# A nanobody interface on a globin-coupled chemotaxis protein

The starting design is a 124-residue nanobody (VHH) that rests all three CDR loops on a mostly helical surface of a globin-coupled methyl-accepting chemotaxis protein from Roseobacteraceae. Every structure and binding outcome here is computed rather than measured.

Target sequence: MLAVKQISLVRNDFRRLAPVRPEMFKRFYERLFEIAPHTRDLYSESLTEEAIRVNGLLEIAFLSLDHPQAMFATLHTLGRDFSGFGIWETQSDLVVDLLVEVFAEFGGEDWGTELEKAWHSVLSFIAQGMKEGVVPKGAIA

Starting design: EVQLVESGGGLVQPGGSLRLSCAASGFFFRLRGMSWVRQAPGKGLEWIGRIEPYGDTDYNPSLESLVTISRDNSKNTLYLQMNSLRAEDTATYYCARDVYYFEGNTPYYGMDVWGQGTTVTVSS

Here is the predicted structure of the unmutated complex.
């Protein structure tokens, strides 16, 4: 179970990042395309528009963590809605690790081991929930 | 293209020491926990221990006095130091990348990427 403390640490840090989120998420895509150049073909919008999309995804995902009864349905829906990003099904570990790397790059005075672990855990949980939304429901009924 | 490659295995005499290495590539090694596992001939897998990204370790209690796990994040390398080796330590040794697996809201611990292993033989 995700610890309440980890969720709080991540939310506080995400709120602190608000003024720089557009640049931060553009940096994420720049690094993604450097590391995995073929992923560029999955994105047709400007990096500014793609940054807005991933920010919106994370805002919705974080909100869902307050609502355990609807949380997985929300994450499943996010996974289906973002299926155009392509790599969630096969490379979600790369996406999570790169987000943590970028958040560390834009980290504040409080960036350290505990905050980094919290980000990694929360993002891994969200990514798995989104990935489950893309898996055919026939496997589960 | 995630890869783990073990090295440092070989023949060693009882009482000897050996350090195994695991070279990691294709992922952000510094952000992932790593494990060592071994398999003696004709036996099942035996978990040796793990190390967190920042160095905290957790060992199989039956092996804790015999092994030390360390990592060098600047070299993307995981290490297993073994001392006072005995014949029963003869095995293939694997490194593995740790992953959290969630069932519902509950995390479970697993290993998603494995190396091919390196063989250690302890013999007179």
């Amino acid at each position: 179970m995700l610890a309440v403390k980890q969720i709080s640490l991540v939310r506080n840090d995400f709120r602190r990042l608000a003024p720089v989120r557009p640049e931060m998420f553009k940096r994420f895509y720049e690094r993604l395309f450097e590391i995995a150049p073929h992923t560029r073909d999955l994105y047709s919008e400007s990096l500014t528009e793609e940054a807005i999309r991933v920010n919106g995804l994370l805002e919705i995902a974080f909100l869902s963590l307050d609502h355990p009864q609807a949380m997985f349905a929300t994450l499943h829906t996010l996974g289906r809605d973002f299926s155009g990003f392509g790599i969630w099904e096969t490379q979600s570990d790369l996406v999570v690790d790169l987000l943590v790397e970028v958040f560390a790059e834009f980290g504040g005075e409080d960036w350290g081991t505990e905050l980094e672990k919290a980000w990694h855990s929360v993002l891994s949980f969200i990514a798995q929930g989104m990935k489950e939304g893309v898996v055919p429901k026939g496997a589960i009924a | 293209e995630v890869q783990l490659v073990e090295s440092g295995g070989g023949l060693v005499q009882p009482g000897g020491s050996l350090r195994l290495s695991c070279a990691a590539s294709g992922f952000f090694f510094r952000l992932r926990g790593m494990s060592w596992v071994r398999q003696a001939p004709g036996k099942g897998l035996e978990w040796i221990g793990r190390i967190e990204p920042y160095g905290d370790t957790d060992y199989n209690p039956s092996l804790e006095s015999l092994v030390t796990i360390s990592r060098d994040n600047s070299k993307n390398t995981l290490y297993l130091q073994m001392n006072s080796l005995r014949a029963e330590d003869t095995a293939t040794y694997y490194c593995a990348r740790d992953v959290y697996y969630f069932e519902g809201n509950t995390p479970y611990y697993g290993m998603d990427v494995w190396g091919q292993g390196t063989t250690v033989t302890v013999s007179s």

Numbering is sequential along each chain and follows no antibody scheme. In CDR1, F28 and L31 lie against the helix carrying target D97 and E101, R30 forms salt bridges with target E101 and E116, and R32 pairs with target D97. In CDR2, Y54 hydrogen-bonds to target E116. In CDR3, R97 pairs with target D93, F102 meets target F125 and Q128, and N105 and P107 reach the target's N-terminus.

Each trial makes one mutation in the baseline, the best design up to that point.

## CDR2 and the CDR3 tip

Trial 1 makes D56->F in CDR2, where the aspartate only grazes target K117. Swap in the phenylalanine and the nanobody ends up a weaker predicted binder. The variant has no reliably modelled placement, so contacts cannot explain the loss.

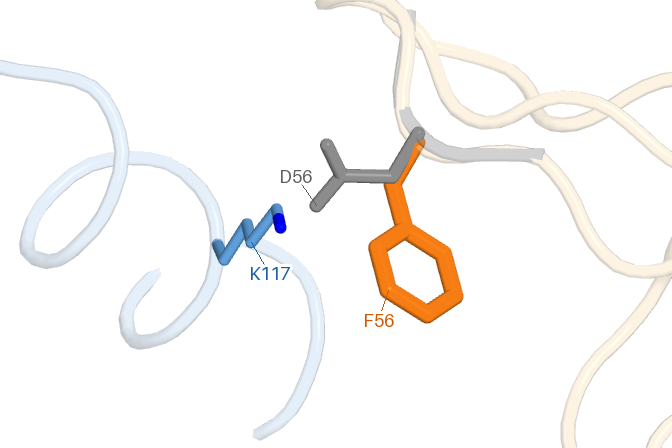
D56->F laid onto the baseline pose near target K117, with the old side chain gray, the new one orange and target residues blue. These views use one predicted model apiece and draw its polar contacts as dashes; a bond that most other predictions lack is treated as absent in the text.

Trial 2 makes N105->F in CDR3. The asparagine touches target M1 and F72 and shares a backbone hydrogen bond with M1. The predicted consequence for complex formation is a large gain, and this variant becomes the baseline. F105 lies against target M71 and F125, and its backbone bond moves to target L2, while binder R32 loses a contact with target H120. A nonpolar ring probably suits this methionine and phenylalanine patch much better than a polar amide does.

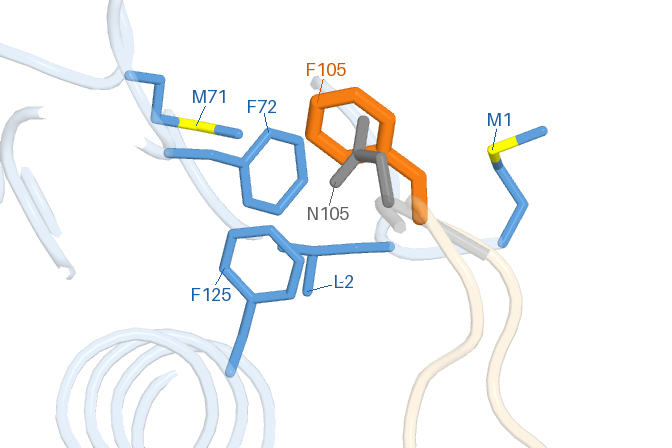
N105->F with target M1, L2, M71, F72 and F125.

Trial 3 makes Y54->K in CDR2. The tyrosine rests on target T113 and K117 and hydrogen-bonds to target E116. Modelling places the variant far below the baseline. No trustworthy pose emerges, but lysine lacks both ring and hydroxyl, and its charge may be unwelcome beside target K117.

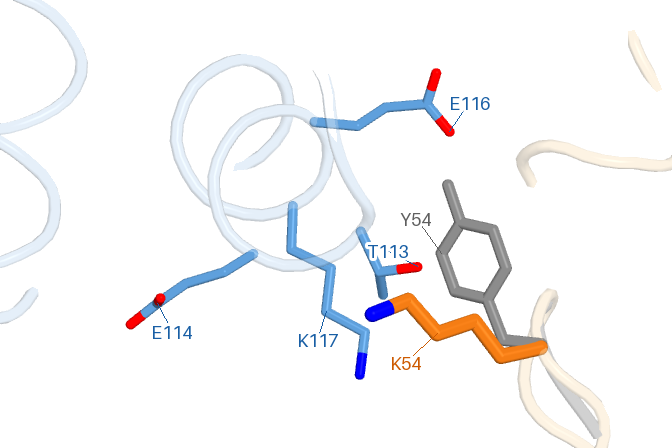
Y54->K laid onto the baseline pose, with target T113, E114, E116 and K117.

## Side chains along the helices and N-terminus

Trial 4 makes F28->G in CDR1, where the ring spans target I35, L94, D97, L98 and E101. Should the binder carry glycine here, its affinity is expected to fall sharply. The model cannot place this variant with confidence. Removing the side chain presumably leaves a broad, partly hydrophobic patch uncovered.

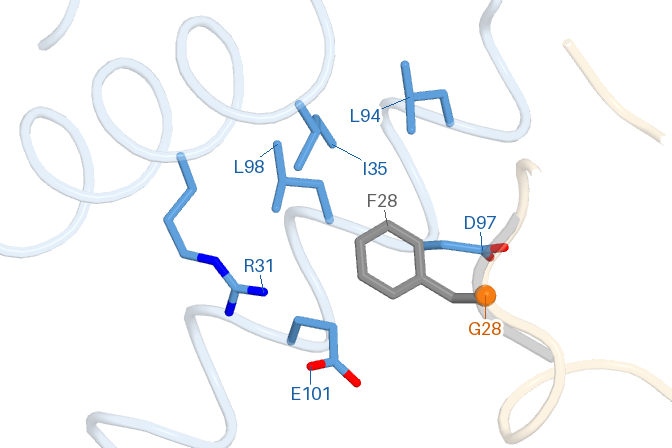
F28->G laid onto the baseline pose, with target I35, L94, D97, L98 and E101.

Trial 5 makes F102->Y in CDR3. The phenylalanine contacts target S124, F125 and Q128, and its backbone hydrogen-bonds to Q128. The predicted interface is worse than the baseline's. Y102 keeps target F125 but trades S124 and Q128 for M1 and L2. The added hydroxyl may fit poorly in the original site, shifting the residue at the cost of its backbone bond.

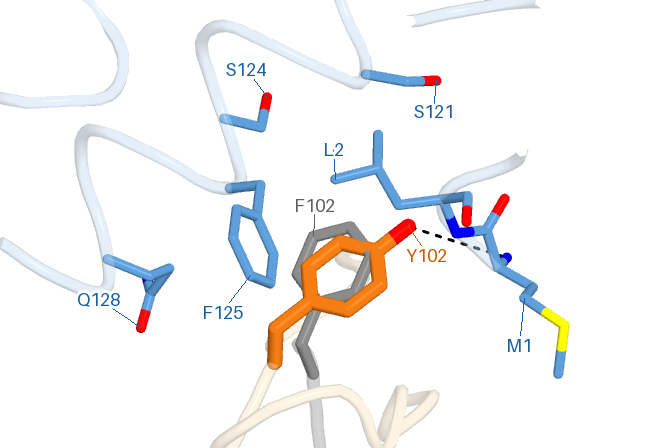
F102->Y with target M1, L2, S124, F125 and Q128.

Trial 6 makes Y54->F, removing the hydroxyl from the CDR2 ring that touches target T113 and K117 and bonds to target E116. Once this mutation is made, the binder is predicted to grip far more loosely. F54 contacts all three residues but forms no hydrogen bond, and binder F28 loses target L94. Together with the lysine result, this suggests that the site needs a ring presenting a hydroxyl to the glutamate.

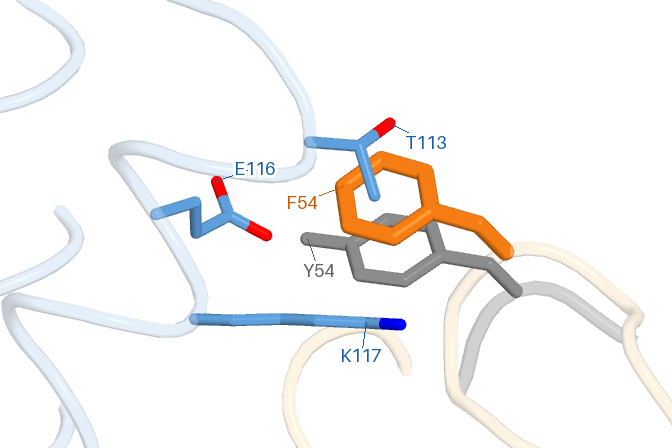
Y54->F with target T113, E116 and K117.

Trial 7 makes P107->L in CDR3, where proline leans on target M1. With leucine swapped in, the design is a much weaker binder in the model. Its placement is too uncertain to read contacts from. Leucine may fit this spot poorly or alter the shape of the loop.

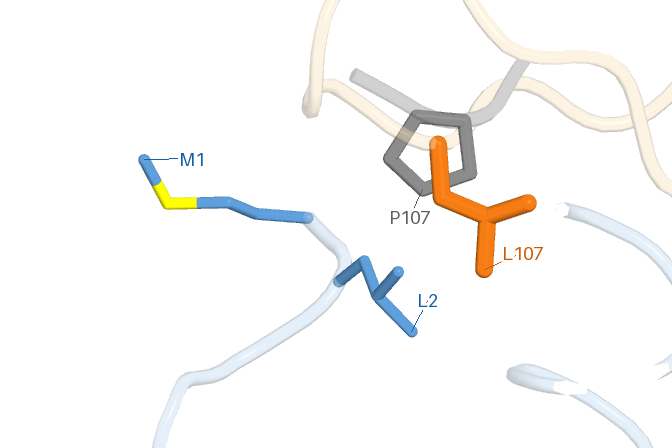
P107->L with target M1 and L2.

Trial 8 makes F28->Y, adding a hydroxyl to the CDR1 ring that covers target I35, L94, D97, L98 and E101. The computed effect on complex formation is a large loss. Y28 keeps these partners except L94, and a new salt bridge between binder E52 and target K117 does not compensate. A polar group is probably costly among the target's aliphatic side chains.

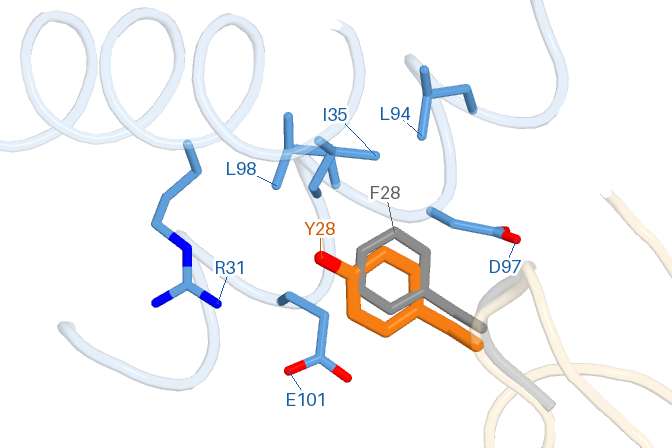
F28->Y with target I35, L94, D97, L98 and E101.

Trial 9 makes L31->F in CDR1, where leucine sits among target D97, V100 and E116. The prediction ranks it far below the baseline. No dependable pose is available, though the larger, rigid ring may simply not fit the space.

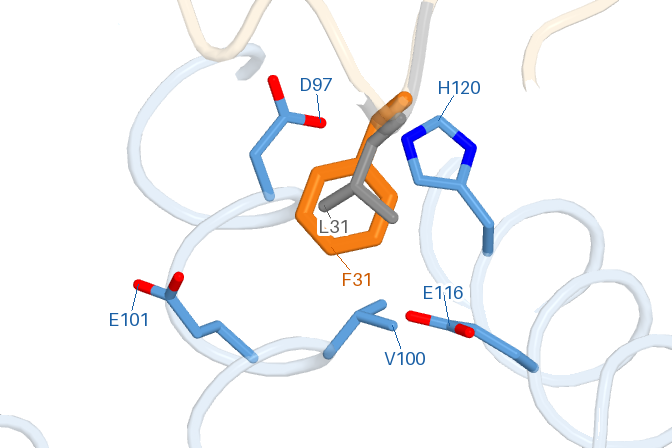
L31->F with target D97, V100, E101, E116 and H120.

Trial 10 makes F28->L, again replacing the ring over target I35, L94, D97, L98 and E101. If the binder carries leucine here, its predicted affinity falls. L28 no longer reaches target I35 or L94, and binder R30 loses its salt bridge to target E101. The loss is milder than with glycine or tyrosine, plausibly because leucine is nonpolar and still covers part of the patch.

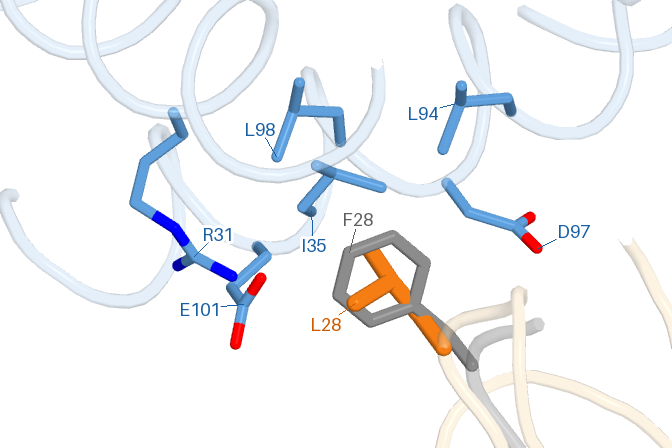
F28->L with target I35, L94, D97, L98 and E101.

## The rim of the interface

Trial 11 makes E52->D in CDR2, where glutamate only brushes target K117. The modelled interface is better than the baseline's, and the mutation is carried forward. D52 has no consistent contact with the target, so contacts do not explain the gain. An indirect effect on the loop is possible.

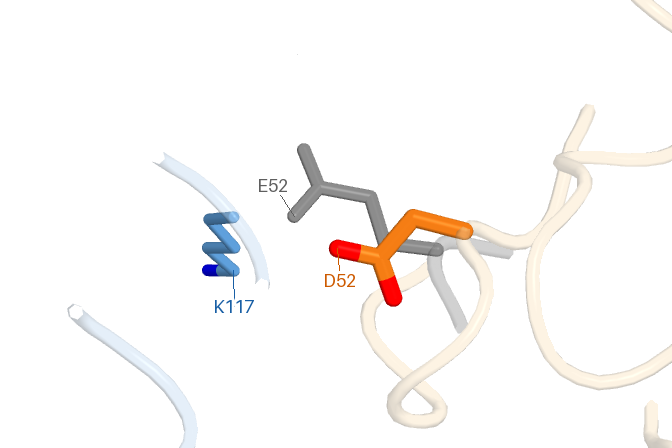
E52->D with target K117.

Trial 12 makes T106->E in CDR3, where threonine has marginal contact with target M1. With this change, the binder is expected to hold on about as tightly as the baseline, which keeps T106. The glutamate is just as peripheral, so its charge probably faces solvent.

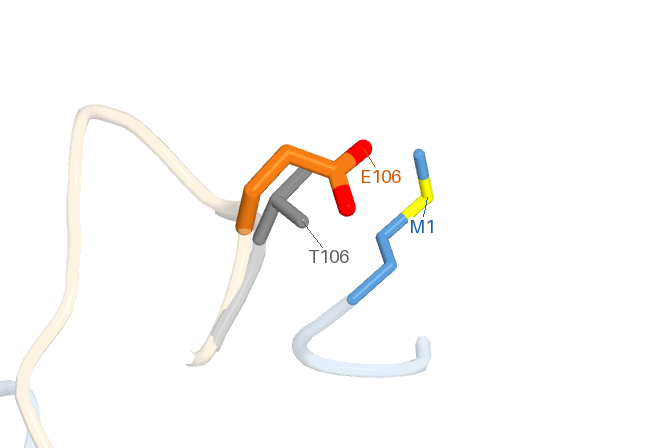
T106->E with target M1.

Trial 13 makes Y100->I in CDR3, where tyrosine lies against target S124. Swap in isoleucine and the result is a stronger predicted binder, which becomes the baseline. I100 only skims target S124, so added contact is not the explanation. The smaller, branched residue may help the loop settle.

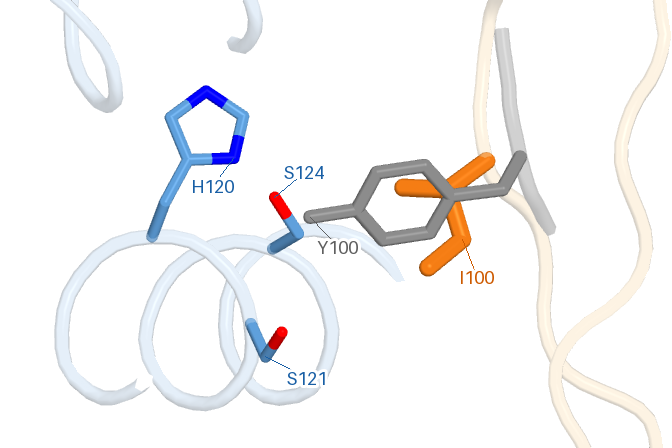
Y100->I with target H120, S121 and S124.

## The N-terminal patch and the acidic pair

Trial 14 makes F105->Y. In the current baseline, this CDR3 ring touches target P68, M71 and F125, and its backbone bonds to that of target L2. The mutation makes no clear difference to predicted complex formation and is not kept. Y105 retains all of these partners but P68, and binder Y54 adds packing against target E116. The site appears open enough to accommodate a hydroxyl.

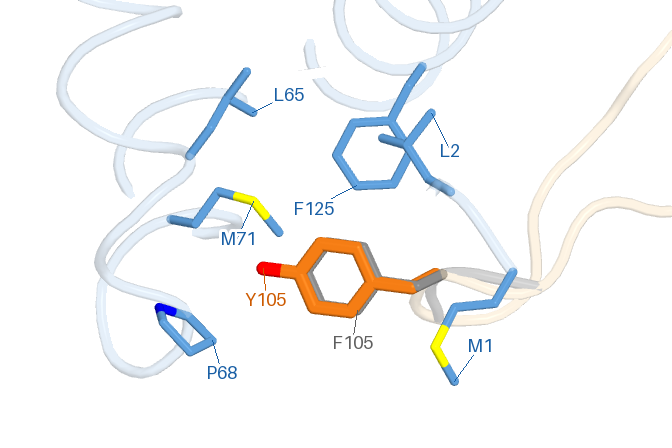
F105->Y with target L2, P68, M71 and F125.

Trial 15 makes T106->I at the CDR3 threonine that grazes target M1. Modelling puts it level with the baseline, which stands. Isoleucine engages that methionine no more than threonine or glutamate does, suggesting that this side chain contributes little.

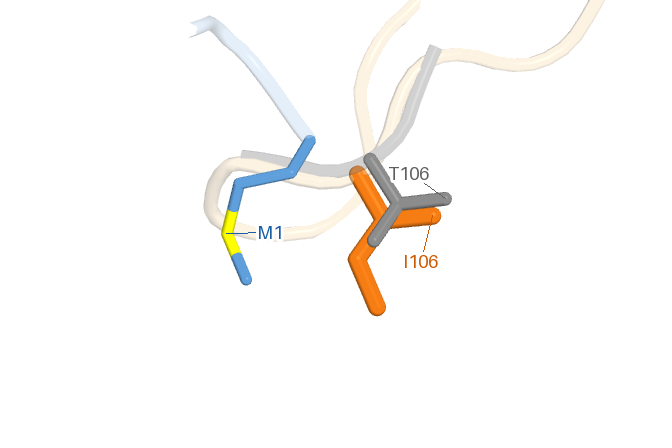
T106->I with target M1.

Trial 16 makes R30->K in CDR1, where arginine bridges target E101 and E116. Should the binder carry lysine, its computed affinity drops. K30 pairs with target E101 alone, although binder Y54 gains packing against target E116. Arginine's broad guanidinium group can probably span both carboxylates in a way that a single amine cannot.

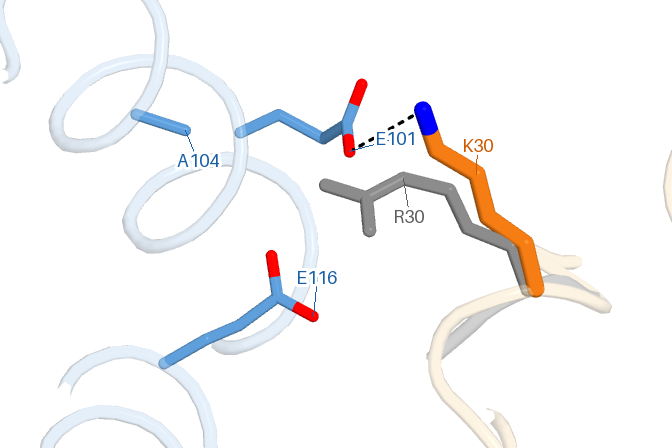
R30->K with target E101, A104 and E116.

Trial 17 makes P107->I at the CDR3 proline resting on target M1. The predicted interface is about equal to the baseline's, and proline stays. I107 preserves the contact, and binder Y54 picks up packing against target E116. Proline is therefore not essential in the model. Isoleucine's branching near the backbone may suit the loop better than leucine's shape, though leucine is tested on an earlier baseline.

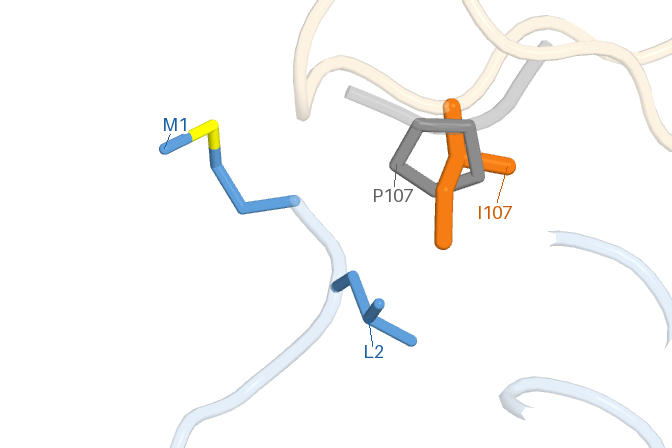
P107->I with target M1 and L2.

Trial 18 makes F105->L, replacing the CDR3 ring that contacts target P68, M71 and F125. Once it is made, the modelled grip is about as tight as the baseline's, and F105 is retained. L105 touches target M1, M71 and F125 and keeps the backbone bond to target L2, which binder F102 now also contacts. Hydrophobic bulk seems to matter here more than aromaticity.

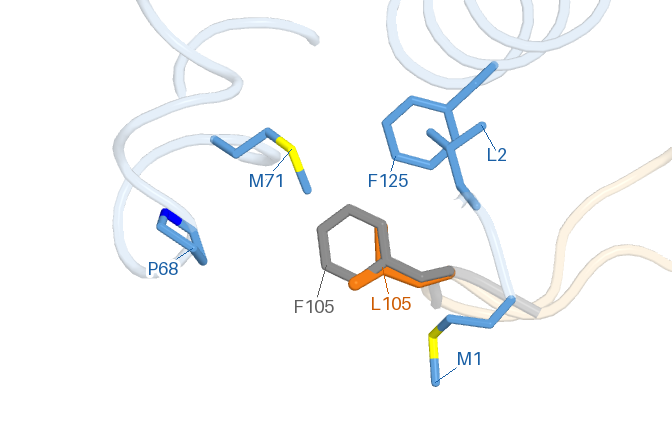
F105->L with target M1, L2, P68, M71 and F125.

## The whole interface

The best design carries N105->F, E52->D and Y100->I. It is predicted to bind far better than the start, with a confidently modelled interface that also includes a salt bridge from binder E103 to target K137.

Final design: EVQLVESGGGLVQPGGSLRLSCAASGFFFRLRGMSWVRQAPGKGLEWIGRIDPYGDTDYNPSLESLVTISRDNSKNTLYLQMNSLRAEDTATYYCARDVIYFEGFTPYYGMDVWGQGTTVTVSS

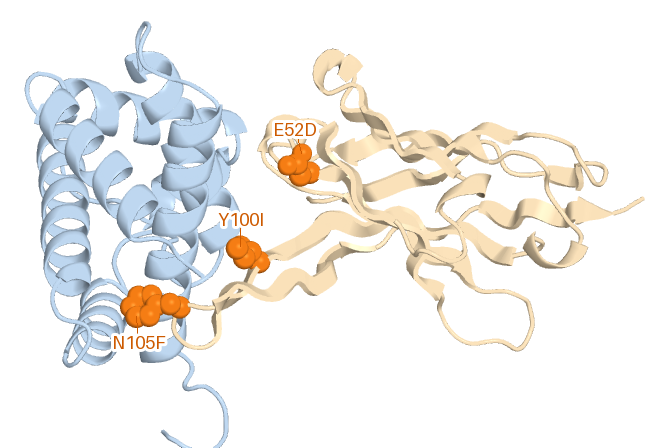
The final complex, with the target pale blue, the binder pale orange and the side chains that differ from the start as orange spheres.

The predictions favor a binder that covers the target's hydrophobic patches and meets its acidic residues with arginines. In CDR1, that means phenylalanine at 28 over target I35, L94 and L98, leucine at 31 against target V100, and arginine at 30 between target E101 and E116. Binder R32 and R97 pair with target D97 and D93, respectively, though neither is varied. In CDR2, they favor tyrosine at 54, bonded to target E116, and aspartate at 52. In CDR3, they favor phenylalanine at 102 and a large, mostly nonpolar residue at 105 against target M71 and F125, where phenylalanine, tyrosine and leucine fare alike. Isoleucine is preferred to tyrosine at 100, position 107 accepts proline or isoleucine, and 106 is tolerant.

On the binder, the predictions argue against shrinking 28, adding a hydroxyl at 28 or 102, losing the hydroxyl at 54, and placing lysine at 30, phenylalanine at 31 or 56, or leucine at 107.